Redesigning a minibinder for Algoriphagus 8-oxo-dGTP diphosphatase

The target was 8-oxo-dGTP diphosphatase from Algoriphagus.

Target sequence: MSSENITPLAVSCALIVQNQQVLAVKRSVGMDLAGYWEFPGGKVETGENPEQCLIREIKEELDLIVELISDLTPSVFDYPGKRIQLIPFLVRIKSGEILLKEHEGAVWLGENELFEVNWAPADIPIVRELKLRWSEFFTN

Starting binder: QMTAAELLEKFRRYIREGESEEAIFKVFKEIVQAGNRAEKDGENPEDIRLADEAYAEYSEAMGRRRR

A model of the two together, with the target as the first chain:
């Protein structure tokens, strides 16, 4: 009998950076993990790659046009009944002003403020990587 | 009410006893929150290590169920 693996659902997320800070957004009531904080993003759809997904989702959720700077480490996270692969990108705002279309809050966090919010469990590995590599991402 | 250490023992018991994924995830979230509070305020730094242990054990336990 072969073992069956649940294929992870690919999800892109954005570490939007500006002025030595990163943007965290708060999940709305009615969402799973309501009240937890996350990096904004969404599911990769048929016919797009994770980068295209990221750009589309950030425009939809925040009304921003972003440009990709680099990658962080993708990770797999298991929720009850589903498995996701979270694919993080470091990005900057190319144009636009933040408009919260889906989230109930947003905050800019500096290096020493990263844990001022209660991160969703899936985002914690990304937050930890961001903290460890802060000087790399915010040098120059 | 429950300390992170007590939550970790409950979490391990739930895994050992084959509780539902939802029940295990609920306890796991509480441990992660305790670790986040320790990161924020510097109180109970052991809670950070306990959360890391829970994270690794959660990942392995869910991985076994998916195989």
């Amino acid at each position: 009998m072969s073992s069956e693996n649940i294929t992870p659902l690919a999800v892109s997320c954005a570490l939007i950076v500006q002025n030595q800070q990163v943007l965290a957004v708060k999940r709305s009531v009615g969402m799973d993990l309501a009240g937890y904080w996350e990096f904004p993003g969404g599911k990769v759809e048929t016919g797009e790659n994770p980068e295209q997904c990221l750009i589309r989702e950030i425009k939809e959720e925040l009304d921003l046009i972003v440009e990709l700077i680099s990658d962080l480490t993708p990770s797999v996270f298991d929720y009850p009944g589903k498995r996701i692969q979270l694919i993080p990108f470091l990005v900057r705002i190319k144009s636009g002003e933040i408009l919260l279309k889906e989230h109930e809050g947003a905050v800019w966090l500096g290096e020493n403020e990263l844990f001022e919010v209660n991160w969703a469990p899936a985002d914690i590995p990304i937050v930890r990587e961001l903290k460890l590599r802060w000087s790399e991402f915010f040098t120059n | 009410q429950m300390t992170a250490a007590e939550l970790l023992e409950k979490f391990r018991r739930y895994i050992r006893e084959g509780e539902s994924e939802e029940a295990i995830f609920k306890v796991f979230k509480e441990i992660v929150q305790a670790g986040n509070r320790a990161e924020k305020d510097g109180e109970n730094p052991e809670d950070i290590r306990l959360a890391d242990e829970a994270y690794a054990e959660y990942s392995e336990a869910m991985g076994r169920r998916r195989r």

Every structure and binding outcome described here was predicted by computer rather than measured.

1. The first candidate combined A23E, E30Q and M62I, and it ranked worse than the starting design. Binder positions 23 and 30, on helix 2, had no stable contact with the target before or after. On helix 3, isoleucine lay against target D78 as methionine had, and binder N36 picked up target F115. These contacts did not explain the drop.

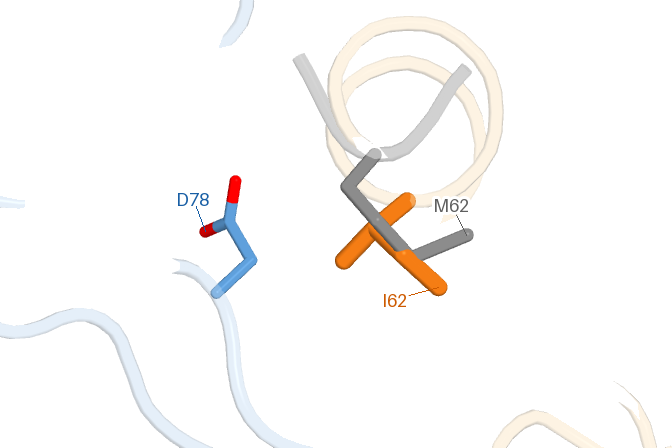
M62I beside target D78, with the old side chain in gray, the new one in orange and the target in blue. Dashes in these pictures mark polar contacts in a single prediction; the discussion ignores those that don't recur across predictions.

2. K29L, on helix 2, ranked about level with the starting design. The lysine had rested on target L33, and leucine kept that contact while also reaching P121, a nonpolar neighbor suited to it. Binder F25 also gained target P121, but binder Y55 lost target P125. The extra packing brought no net benefit, so lysine stayed.

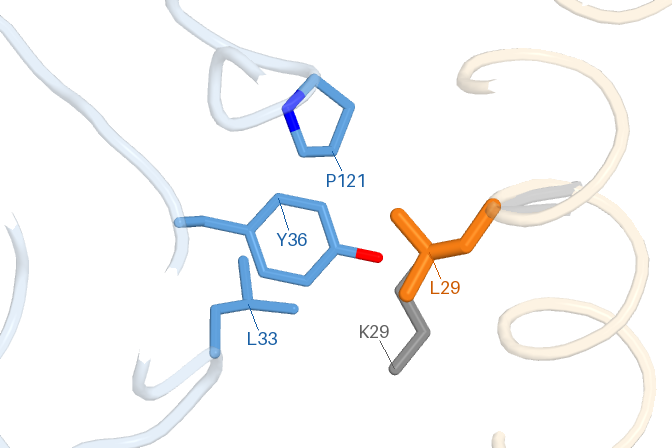
K29L with target L33, Y36 and P121.

3. With E39I, the binder was predicted to bind worse. This helix 2 glutamate had leaned on target F115 while forming a salt bridge with R128. Isoleucine preserved the packing but had no charge to offer the arginine. Binder F25, Q33 and N36 all gained contacts, yet the lost salt bridge apparently mattered more.

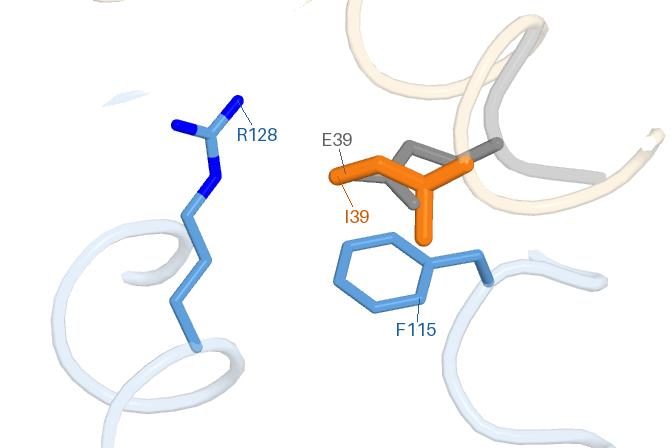
E39I with target F115 and R128.

4. A candidate carrying E39Y, K40M and S59K underperformed by a wide margin in silico. Tyrosine stayed on target F115 but gave up the R128 salt bridge, and the neighboring methionine kept target E116 while losing F115. Position 59, on helix 3, only grazed the target either way. Binder Q33 also lost its hydrogen bond to target Y36. The missing salt bridge was a likely contributor, though the substitutions could not be judged separately.

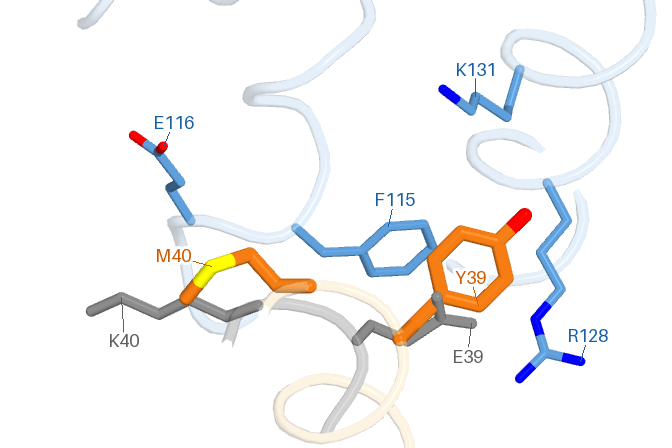
E39Y and K40M with target F115, E116, R128 and K131.

5. Together, E21D, E39D and K40E ranked far worse than the starting design. Both aspartates kept their charge and packing but were a carbon shorter: binder D21, on helix 2, lost the hydrogen bond to the backbone of target G81, and D39 no longer paired with target R128. K40E, meanwhile, placed an acid against the target's acidic E116. Short reach and charge repulsion may both have hurt, despite a new contact between binder V32 and target I124.

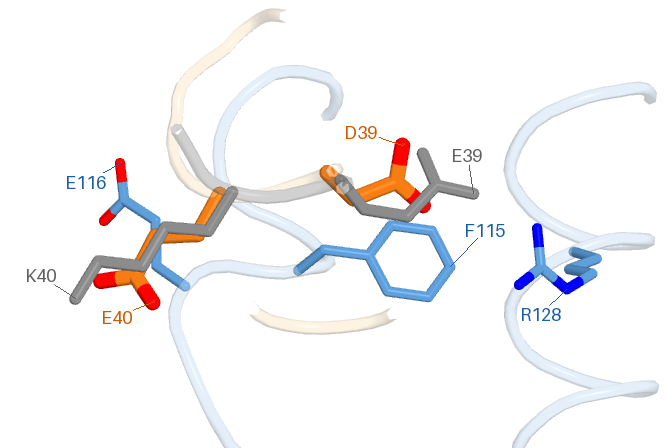
K40E and E39D with target F115, E116 and R128.

6. The combination of E21A, Y55N and Y58I was predicted to bind worse. Alanine still touched target P80 but could not hydrogen-bond to G81. On helix 3, Y55 had covered target F77, P121 and P125 and bonded to the P121 backbone, whereas asparagine merely brushed F77. Isoleucine at 58 retained F77 but lost both the packing and the backbone bond at target D78. New contacts from binder N36 and M62 did not appear to compensate.

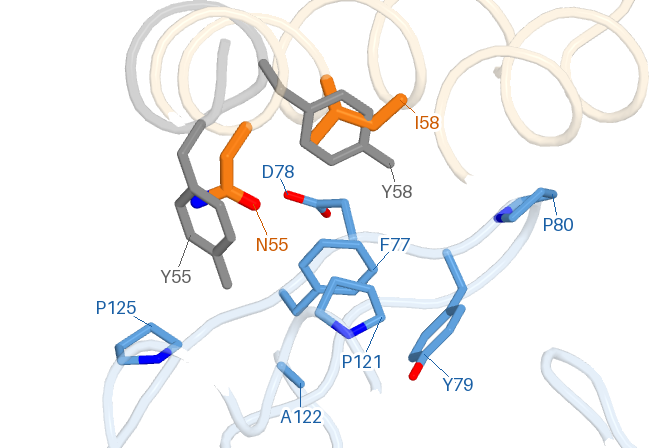
Y58I and Y55N with target residues including F77, D78, P121 and P125.

7. R67Q left the ranking essentially unchanged. The binder's last residue sat in a loop, where arginine skimmed target S3 and E4 and glutamine skimmed S3 and N5. Such a marginal position probably had little to gain or lose, and the starting design remained the running best.

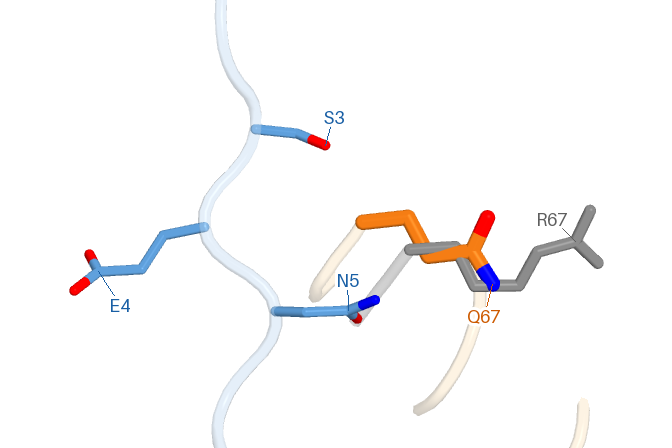
R67Q near target S3, E4 and N5.

8. M62R underperformed in silico. Methionine had simply packed against target D78, while arginine added a salt bridge to it and a hydrogen bond to the backbone of Y79. However, binder R66, a turn further along helix 3, already served both partners, and it lost its own bond to Y79. The new arginine may have competed with the existing one.

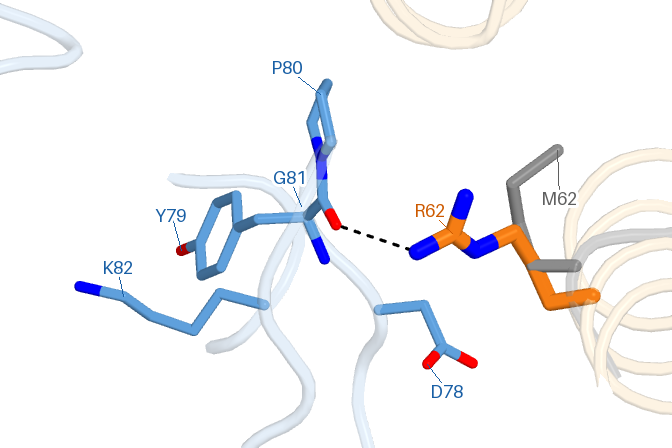
M62R with target D78, Y79, P80, G81 and K82.

9. Next came E21Q, K40Q and Y55F, which ranked worse as a set. Glutamine at 21 lost the bond to the target's G81 backbone, while glutamine at 40 kept its packing on F115 and E116. Lacking a hydroxyl, F55 could not bond to the backbone of target P121, and it traded F77 for I124. Binder Q33 gained packing on target N118, but either lost hydrogen bond could have outweighed that.

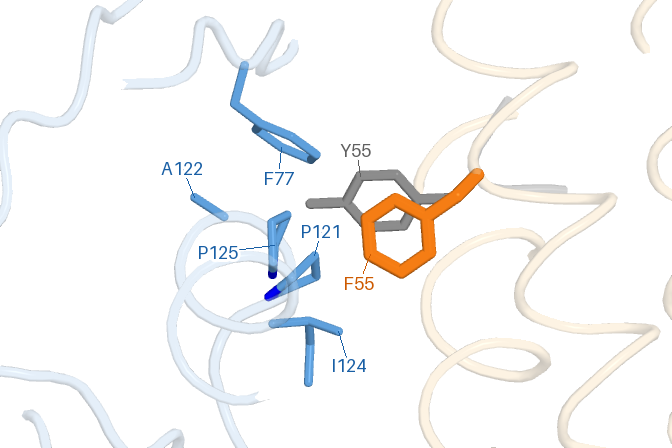
Y55F with target F77, P121, A122, I124 and P125.

10. N36Q outperformed the starting design in silico and became the running best. The asparagine, on helix 2, had only hydrogen-bonded to target N118. One carbon longer, glutamine nestled against target F115, N118, W119 and I124 and bonded to the backbone of W119. The added reach seemed to let a single side chain both fill this patch and satisfy a backbone polar group.

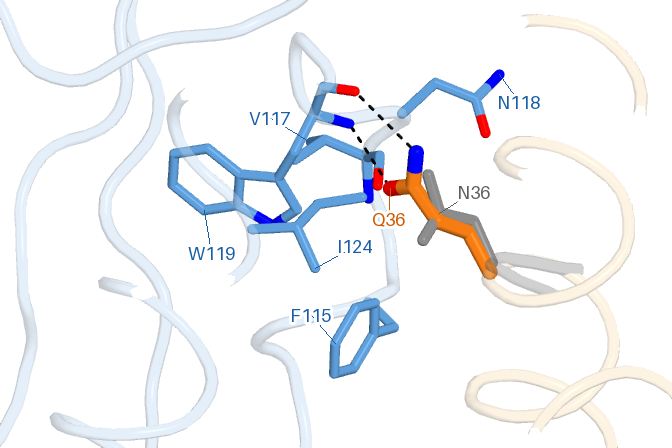
N36Q with target F115, V117, N118, W119 and I124.

11. On this new background, E39N ranked worse. Asparagine still touched target F115 but, being short and neutral, made no salt bridge with R128. Binder Q36 also lost its contact with F115. Nonpolar, aromatic, shorter acidic and now amide replacements had all broken the same salt bridge, suggesting that the position needed both the length and the charge of glutamate.

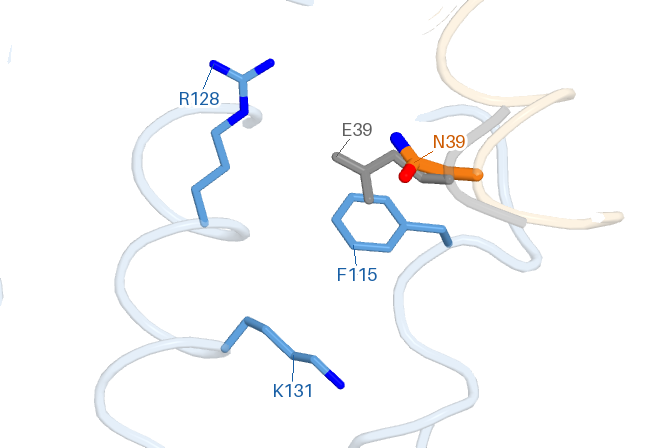
E39N with target F115, R128 and K131.

12. K40R made no appreciable difference to predicted binding. In the running best, binder K40 lay against target F115 and E116 and formed a salt bridge with the latter. Arginine kept the packing without the bridge, and binder R66 lost a bond to the backbone of target K82. Neither interaction seemed essential, and lysine was retained.

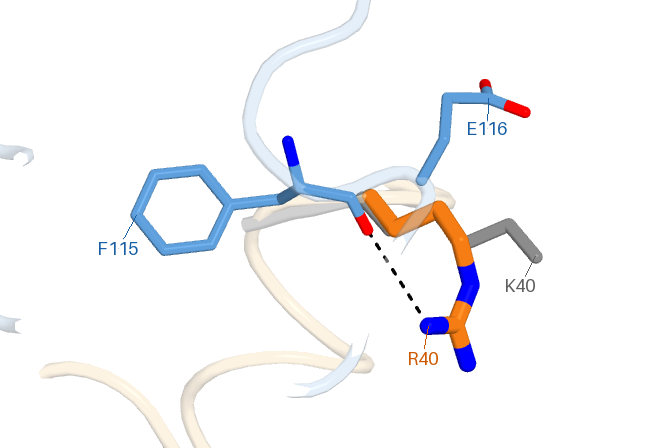
K40R with target F115 and E116.

13. The candidate with Q36N, K40I and M62F fell far below the running best in silico. Back as asparagine, position 36 had only its hydrogen bond to target N118, surrendering the broad packing and the W119 bond. Isoleucine at 40 kept its neighbors but lost the salt bridge to target E116, and phenylalanine at 62 still rested on target D78. Undoing N36Q probably explained part of the decline, though the other substitutions may have added to it.

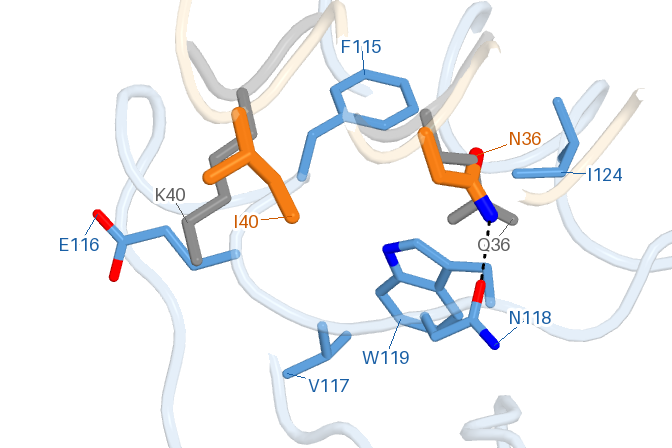
Q36N and K40I with target residues including F115, E116, N118 and W119.

14. R67Q, now tried alongside Q36, again ranked about the same as the running best. The terminal arginine had scarcely reached target M1 and S3, whereas glutamine settled against E4. Binder R66 lost its bond to the target's K82 backbone. These peripheral shifts seemed unimportant, and the substitution was not kept.

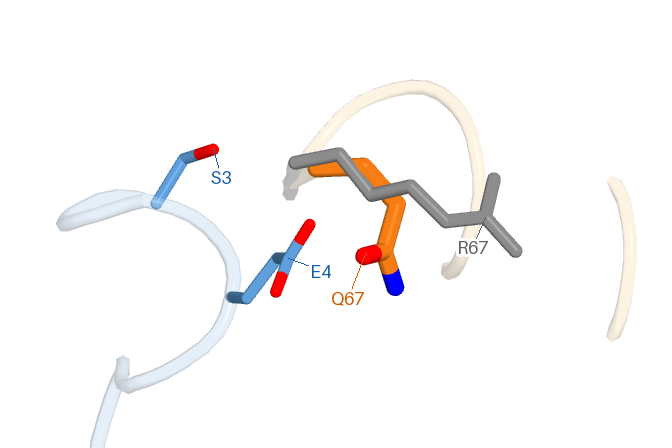
R67Q near target S3 and E4.

15. A candidate combining E6Q, A23E and Q33N was predicted to bind better, and all three substitutions entered the running best. Binder positions 6, on helix 1, and 23 had no lasting target contact in either form. On helix 2, Q33 had been only brushing target N118, but the shorter asparagine hydrogen-bonded to both Y36 and N118 and packed against the Y36 ring. That made Q33N the most plausible source of the gain, although it was never tested alone.

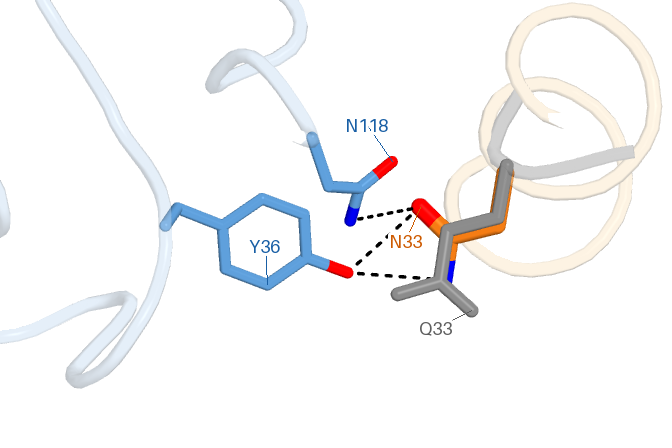
Q33N with target Y36 and N118.

16. F28L, K29L and S59G together ranked on a par with the running best and were not carried forward. Leucine at 28, on helix 2, kept the contact that phenylalanine had made with target F77. Leucine at 29 extended from target L33 to Y36 and P121, and binder F25 also reached P121. Glycine, like serine, hardly touched target D78. Again, more nonpolar contact around position 29 came with no overall gain.

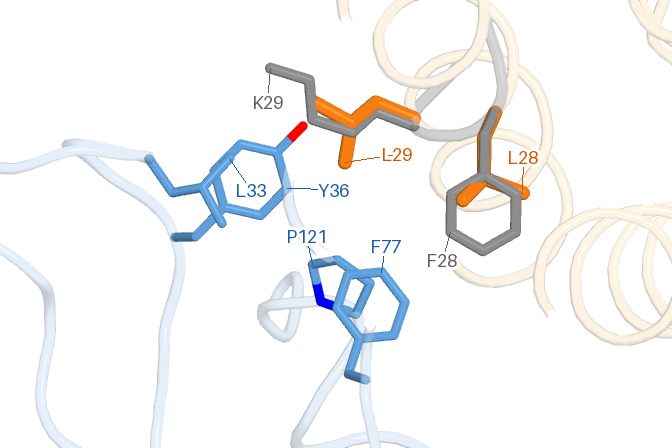
K29L and F28L with target L33, Y36, F77 and P121.

17. Reverting three positions with Q6E, N33Q and Q36N gave a candidate that ranked worse. Binder position 6 stayed off the interface. Glutamine at 33 still bonded to target Y36 but only packed on N118, while asparagine at 36 bonded to N118 and lost its packing and the W119 bond. Binder K40 regained its salt bridge with target E116, and binder Y55 lost target P125. The result suggested that the lengths of the two amides mattered.

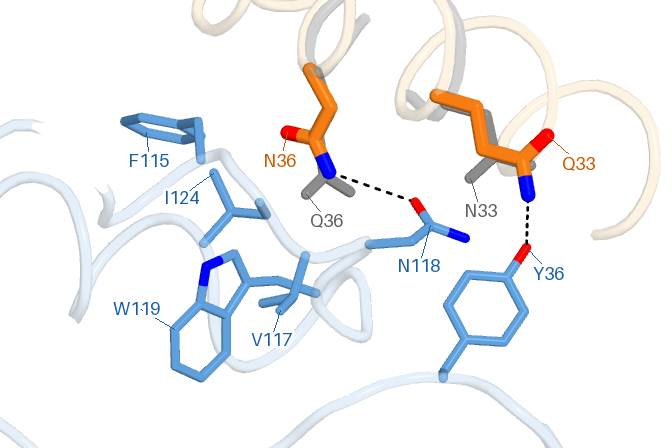
Q36N and N33Q with target residues including Y36, N118, W119 and I124.

18. With Q36A, Y55N and R66L, the binder underperformed badly in silico, and no reliable binding mode was predicted. In the running best, Q36 had filled the patch around target W119, and Y55 had spanned F77, I124 and P125. R66 had packed on target I6, D78 and R83, with a salt bridge to D78 and a bond to the Y79 backbone. Removing these anchors together probably undid the interface, but their individual shares were unknown.

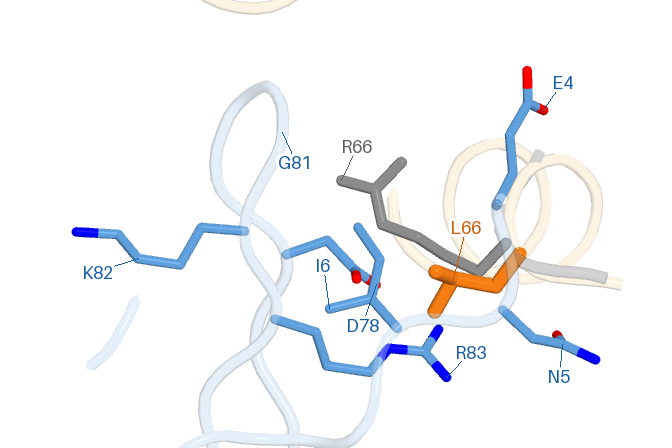
R66L, laid onto the earlier design's pose, with target residues including I6, D78 and R83.

The best design overall was candidate 15, which carried E6Q, A23E, Q33N and N36Q. It ranked better than the starting design, and its interface was predicted with confidence.

Final binder: QMTAAQLLEKFRRYIREGESEEEIFKVFKEIVNAGQRAEKDGENPEDIRLADEAYAEYSEAMGRRRR

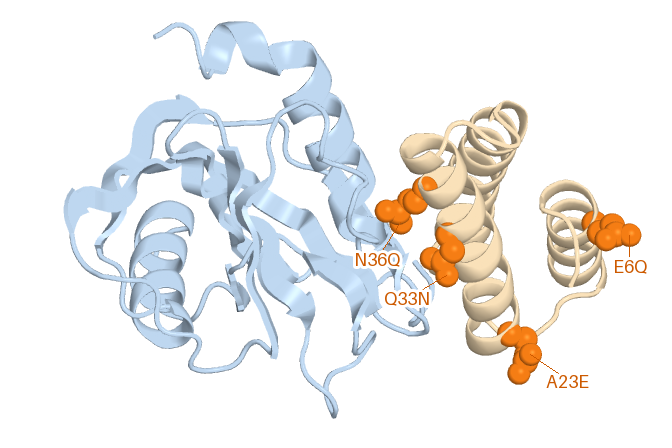
The final complex, with the target in pale blue, the binder in pale orange and the side chains that differ from the start as orange spheres.

Against this target, the predictions favored polar side chains of the right length on helix 2. The clearest cases were glutamine at binder position 36, reaching the target's W119 backbone, and glutamate at 39, pairing with target R128. Evidence from combined substitutions also supported asparagine at 33 for target Y36 and N118, glutamate at 21 for the G81 backbone, tyrosines at 55 and 58 for packing on F77 and bonding to the target backbone, and arginine at 66 for D78. Binder F25, against target L33, F77, Y79 and P80, and binder D52, paired with target R128, also supported the modelled interface but were never varied.

The predictions tolerated leucine at 29, arginine at 40, glutamine at 67 and, in combination, leucine at 28 and glycine at 59. They argued against shortening the side chain at 36, replacing E39, shrinking the tyrosines, adding an arginine at 62 beside R66 and, less certainly, placing an acid at 40 next to target E116.